The target is 5-formyltetrahydrofolate cyclo-ligase from Lactobacillaceae.

Target sequence: MTYTKRDARQRQIATLRVMPLAQRIAETKTLWQQLTTLPVWRSARTIATTISGDFEVDTSGVIAAAQQAGKSVLVPRTLPHRQLAFLPFTTMNALVRSKFGILEPPYDPALVNNQPDLMIVPGLAYTQQSRSRLGFGGGYYDRFLTHFVGTTVALALSVQIRPEDDWPRDTFDVPLQHIITTKH

Starting minibinder sequence: MTEKERKIKEATDEYKWKRRWAIKLLLAHIIWHNKSGERERKARRYYGGYLKQNKKNYIKELKEILK

This is the structural model for those sequences.
């Protein structure tokens, strides 16, 4: 009877899995273009982004755009106790496999930079007015964002924009500063 | 699942992830910003070399697992 965040995540995963590929590709390119027009993108020297998985916007265009503009790219590595460290992405050869089977930068505490100018924050769904995010369930970004002071941006496919009451909220959820979407 | 089967799955998943991402980055560099022949050639050399080496590393890892 009670609708939970877990229920909402399962629905969003299913929705993303069946999104028409042509639509997803077209929307993704539009989201990349909109991101690069933001003043906060143009001024940022350091960009944090994911090496995206199957259920988030393709971030390869963000990485390529940042590299071509001479910006430093940071990517997340998971640490114990649901912590994240952001470390330079330079080449594919440097990436290592996590216990979850995703690619991460090697951990080097001397290279950690947890205060990029701009952070692309992944999620399964977002709301436009409250700028809330439904994450993947691990709590990593939820914990990280409580202390992050830079600019936060989500790139949201149309199917990721949801009504304000679409999932239950926690009192301490941190809203994002920008939700970029093609949905009107 | 046996230990060999687990190692094969992990190696295969990592190979596919790296291959997919190298292709995505190559295409993003070609399509998104790089219409010059120099930038396209540089990206093709780098990611083409990466793809070739990634496959060699994968085959080597499989051979080691199957010893």

Every structure and every change in binding described here is computed; none is measured.

## Mutant 1

Problem: Binder L25 lies against target S60, I63 and M92, and binder Y46 against target T91. What do L25F and Y46R do together?

Solution: The mutant scores far below the starting design, which remains the baseline. It cannot be placed reliably on the target, so there are no contacts to interpret. Either the added bulk or the new charge could be responsible.

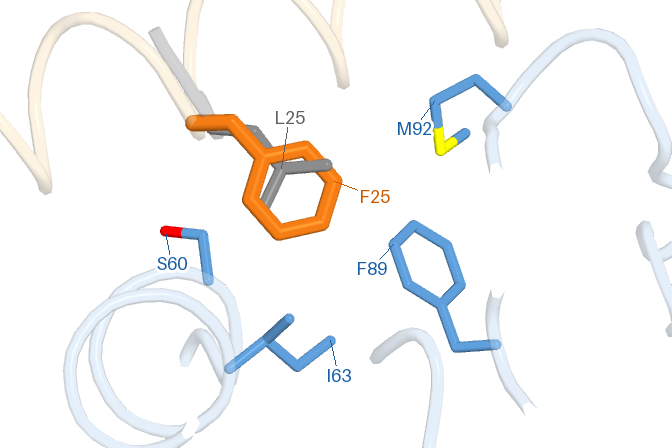
L25F near target S60, I63, F89 and M92, with the old side chain gray, the new one orange and target residues blue. Only one of the repeated predictions is pictured each time, with dashes for its possible hydrogen bonds; the text counts only contacts that most of the models share.

## Mutant 2

Problem: Binder E14 forms a salt bridge with target R97. What happens when E14V accompanies L25F, at the site beside target S60, I63 and M92?

Solution: Binding is predicted to be weaker, and both edits are dropped. F25 keeps leucine's contacts and adds target F89. V14 still touches R97 but cannot pair with its charge, a plausible cost. Since F25 allows a defined pose here, Y46R probably contributes to the previous result.

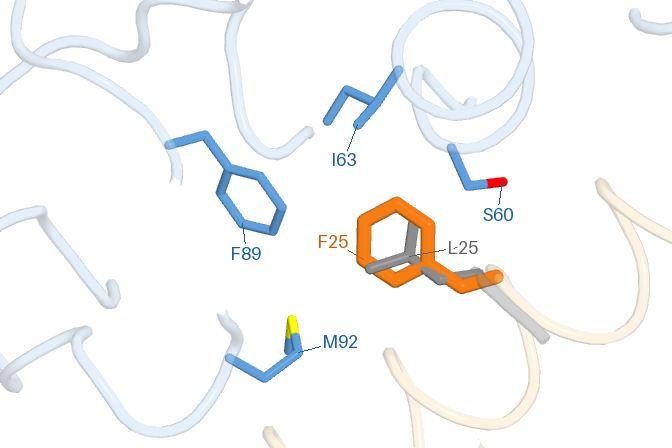
L25F among target S60, I63, F89 and M92.

## Mutant 3

Problem: Binder H29 touches target A64 and hydrogen-bonds to Q67 and Q68, a helical turn from where binder L25 meets target S60, I63 and M92. How do L25M and H29S fare?

Solution: The pair is predicted to be deleterious, so the baseline stands. M25 loses target M92, while the short S29 gives up both glutamines and only grazes A64. Either loss could matter.

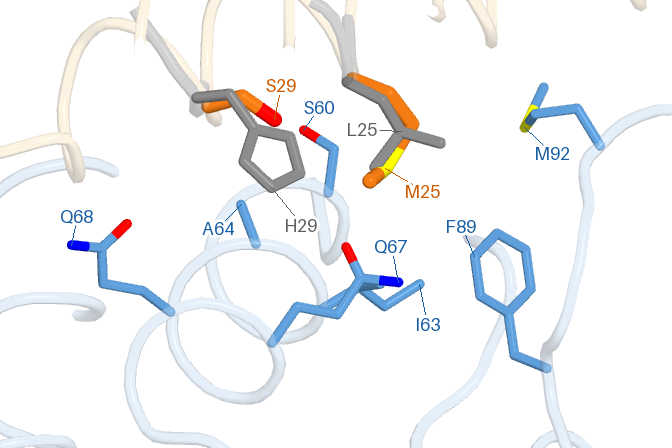
L25M and H29S with target S60, I63, A64, Q67, Q68 and M92.

## Mutant 4

Problem: L25R replaces the leucine facing target S60, I63 and M92, and Y46Q the tyrosine beside target T91. What is the effect?

Solution: This mutant scores far below the baseline and is set aside. No reliable binding arrangement emerges. Burying a charge near I63 and M92 is probably costly, although removing the tyrosine may also contribute.

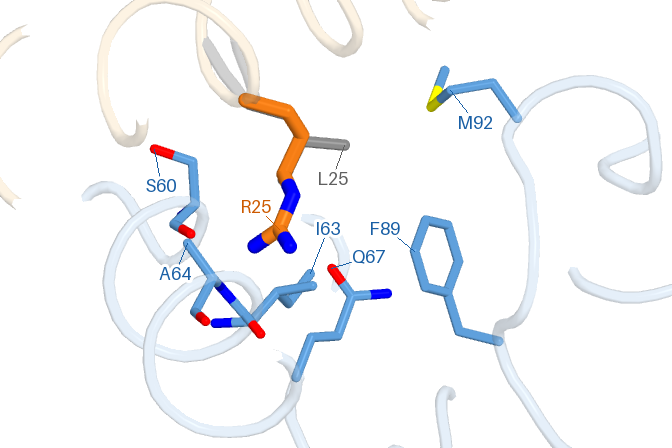
L25R, laid onto the baseline's pose, near target S60, I63, F89 and M92.

## Mutant 5

Problem: Binder A22 only just reaches target M92. What does A22I change?

Solution: The mutant is predicted to bind much more tightly and becomes the baseline. I22 now rests against M92, and binder K18 gains target N93 and L95, with a hydrogen bond to the N93 backbone. The larger hydrophobic side chain probably fills space that alanine leaves empty. This apparently outweighs losses elsewhere, including binder Y46's contact with target T91.

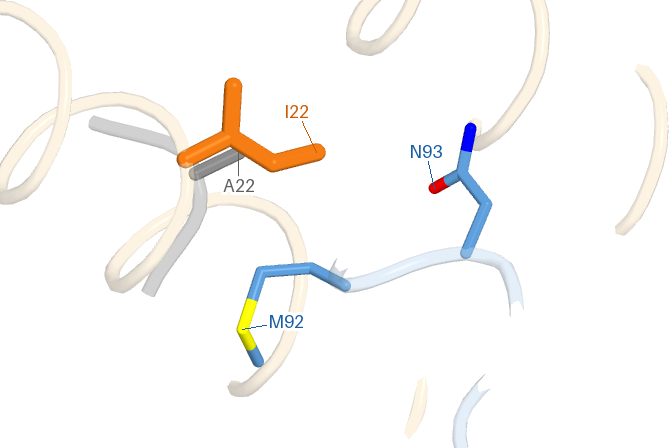
A22I beside target M92 and N93.

## Mutant 6

Problem: Binder W17 touches target L103. Binder W32 covers target W32, Q33, T36, A64, A65 and Q68 and hydrogen-bonds to the G61 backbone. What follows from W17F and W32V?

Solution: Together they are predicted to be beneficial, and both carry forward. F17 reaches target I51 and M92 as well as L103. V32 retains only target W32 and A65, but binder A28 now meets target W32 too. Smaller side chains may let the helix settle better, though neither edit is tested alone.

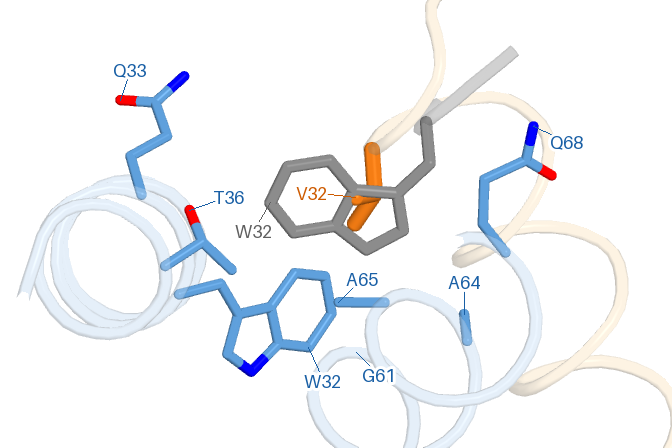
W32V with target W32, Q33, T36, G61, A64, A65 and Q68.

## Mutant 7

Problem: Binder L25 still contacts target S60, I63 and M92, while binder E61 makes a salt bridge to target R97. How do L25I and E61F compare with the baseline?

Solution: They score below it and are not kept. I25 holds the same partners and adds target F89, but F61 finds no lasting contact. The lost charge pair is a likely cause. Branching at position 25 may also disturb binder W21, which loses target I63 and its hydrogen bond to S52.

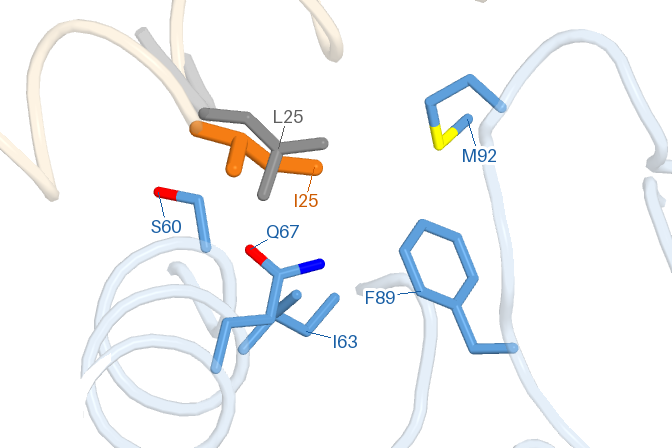
L25I among target S60, I63, Q67, F89 and M92.

## Mutant 8

Problem: Binder W21 sits among target I51, S52, T59, S60, I63 and M92 and hydrogen-bonds to the S52 backbone. Binder L25 shares S60, I63 and M92. What do W21S and L25M do?

Solution: Predicted binding is far weaker, leaving the baseline unchanged. The binder has no dependable placement. L25M is compatible with a pose in mutant 3, so suspicion falls on W21S: serine cannot fill the space of an indole ring.

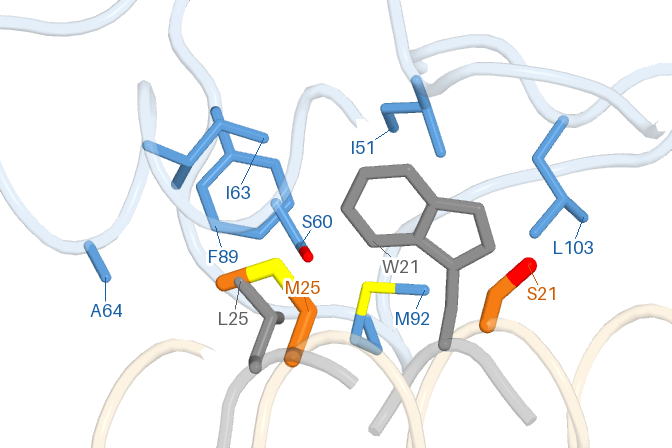
W21S and L25M with target I51, S60, I63, F89, M92 and L103.

## Mutant 9

Problem: Binder Y50 touches target T91 and hydrogen-bonds through its backbone to target N93, which binder N54 only brushes. What is the result of Y50D and N54D?

Solution: The edits are predicted to be deleterious and are discarded. D50 adds hydrogen bonds to target M92 and N93, while D54 stays peripheral. Elsewhere, binder F17 loses M92 and binder K18 loses its bond to N93. The new bonds may not repay those losses and the cost of stripping water from a carboxylate.

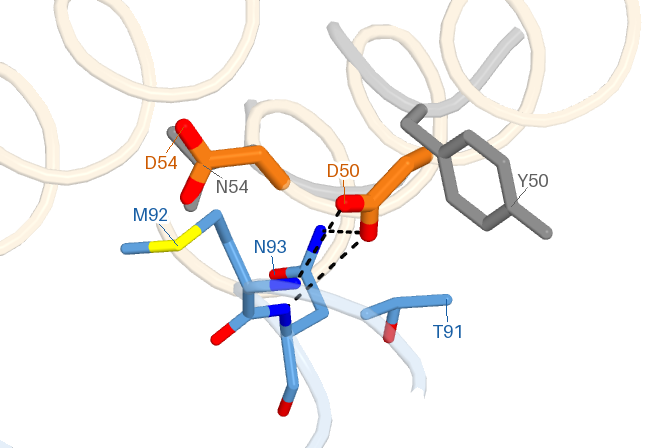
Y50D and N54D near target T91, M92 and N93.

## Mutant 10

Problem: In the binder's loop, H33 touches target Q68 and hydrogen-bonds to the A64 backbone, while binder K35 skims Q68. How do H33W and K35T affect binding?

Solution: The pair is predicted to be neutral, and the baseline stays. W33 spreads across target W32, Q33, T36, A64 and A65, and T35 hydrogen-bonds to Q68. However, binder A28 loses target W32 and S60, so gains and losses may cancel.

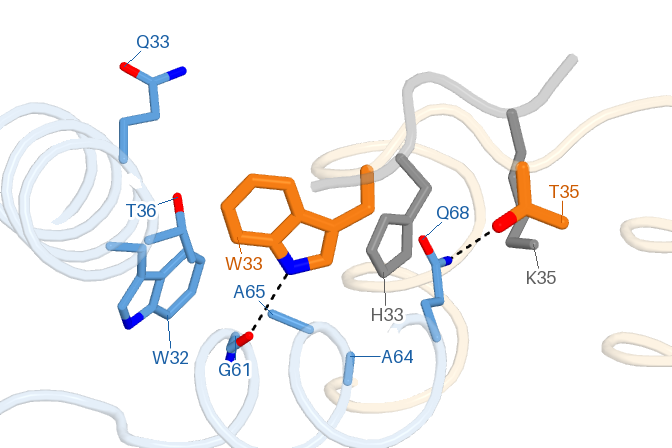
H33W and K35T with target W32, Q33, T36, A64, A65 and Q68.

## Mutant 11

Problem: Binder E14 pairs with target R97 and touches L103, and binder A28 lies against target W32 and S60. Where do E14W and A28D leave the design?

Solution: It scores far below the baseline, so neither edit is retained. W14 adds target G101 and I102 but forfeits the salt bridge. D28 hydrogen-bonds to target S60 and G61 but leaves W32. Removing a paired charge while putting an unpaired one in a snug site probably outweighs the new contacts.

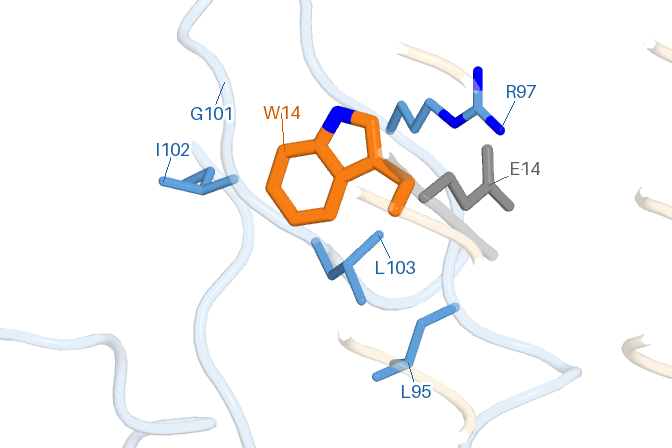
E14W beside target L95, R97, G101, I102 and L103.

## Mutant 12

Problem: Binder F17 meets target I51, M92 and L103, and binder I22 also meets M92. What comes of F17I and I22M?

Solution: The mutant is predicted to bind more weakly and is dropped. M22 keeps M92 and adds target N93, but I17 reaches only L103, and binder E14 loses its salt bridge. Phenylalanine may span this patch better than isoleucine or tryptophan, though methionine's flexibility could also carry a cost.

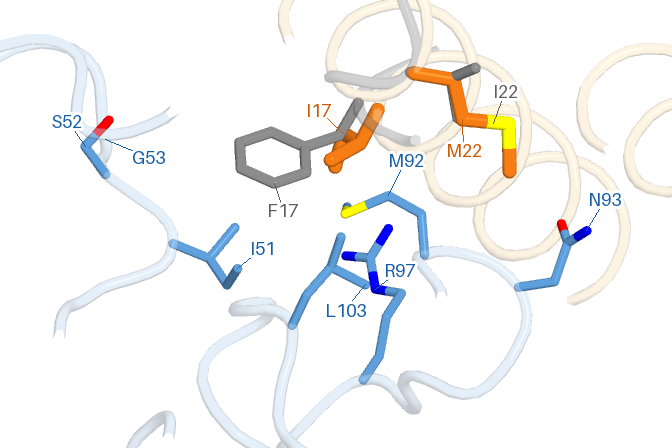
F17I and I22M with target I51, M92, N93, R97 and L103.

## Mutant 13

Problem: Binder H33 contacts target A64 and Q68, and binder Y50 contacts target T91 and N93. What happens with H33G and Y50Q?

Solution: The mutant scores above the baseline and replaces it. Q50 preserves the tyrosine's contacts. The G33 backbone hydrogen-bonds to target Q68, binder H29 regains its bonds to Q68, and binder I31 reaches target W32. Glycine's backbone freedom may help the end of the helix settle, but the two edits' effects cannot be separated.

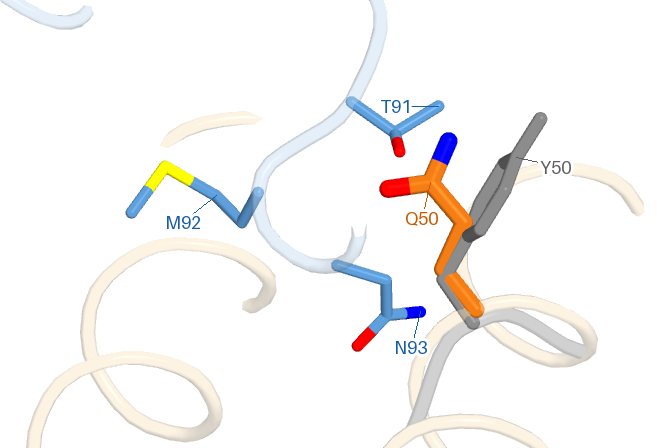
Y50Q beside target T91, M92 and N93.

## Mutant 14

Problem: Binder K24 lightly contacts target D58 and S60. Binder H29 touches target A64 and hydrogen-bonds to Q67 and Q68. What do K24N and H29N do?

Solution: Predicted binding is about the same, and the baseline is retained. N24 remains marginal, and N29 keeps only the hydrogen bond from its backbone to Q68. That bond, absent with serine in mutant 3, may matter more than the histidine's side-chain contacts.

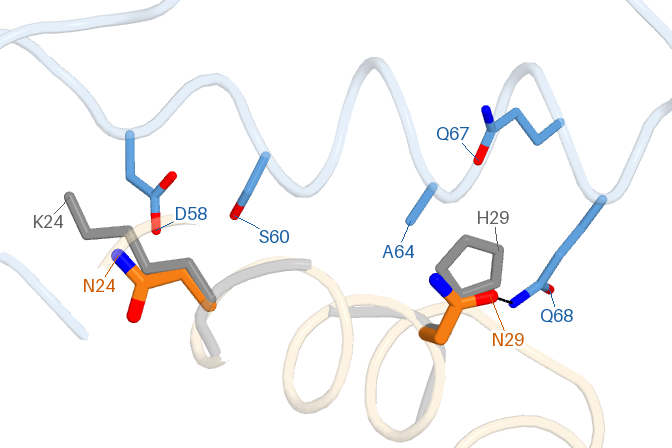
K24N and H29N with target D58, S60, A64, Q67 and Q68.

## Mutant 15

Problem: Binder K18 runs along target M92, N93, L95 and L103 and hydrogen-bonds to the L95 backbone. Binder Y47 hydrogen-bonds to target Q67. How do K18Y and Y47S fare?

Solution: They are predicted to be strongly deleterious and are not adopted. Y18 keeps the hydrogen bond but no longer nestles against L95, and S47 has no stable target partner. Binder F17 also loses target I51 and M92, suggesting that the new ring displaces its neighbour.

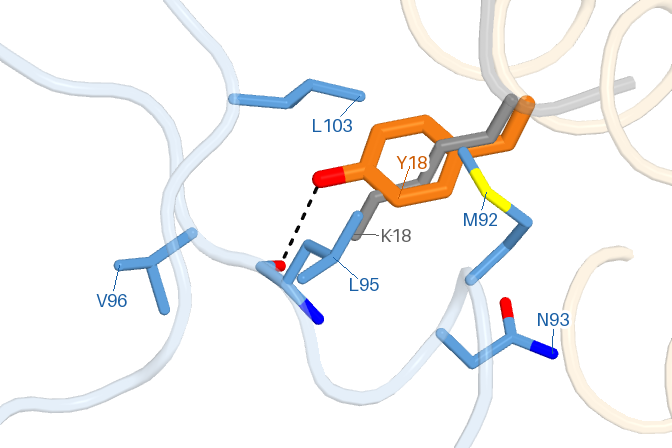
K18Y among target M92, N93, L95, V96 and L103.

## What the predictions favor

The best design is mutant 13, which carries W17F, A22I, W32V, H33G and Y50Q and is predicted to bind far more tightly than the start.

Final sequence: MTEKERKIKEATDEYKFKRRWIIKLLLAHIIVGNKSGERERKARRYYGGQLKQNKKNYIKELKEILK

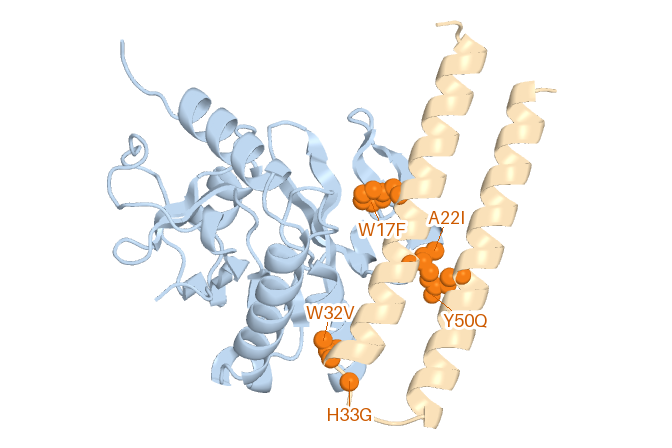
The final complex, with the target pale blue, the binder pale orange and side chains that differ from the start as orange spheres.

The predictions favor a hydrophobic face on the binder's first helix. F17, W21 and I22 gather around target M92, while binder L25 lies against target S60 and I63. Isoleucine at 22 has the clearest support, being the only edit tested alone. Farther along, the favored design sets compact A28 and V32 against target W32, with backbone hydrogen bonds from position 29 and G33 to target Q68.

Around this face, the predictions favor acidic binder residues at 14 and 61 for target R97, lysine at 18 alongside target L95, and tyrosine at 47 for target Q67. Uncharged glutamine suits binder position 50, and asparagine appears tolerated at 24 and 29.

They disfavor shrinking binder W21, replacing L25, breaking the salt bridges to target R97, placing charge at 25 or 28, and putting tyrosine at 18, although each warning rests on paired edits. Extra contacts alone do not ensure tighter predicted binding, particularly when neighbouring residues lose theirs.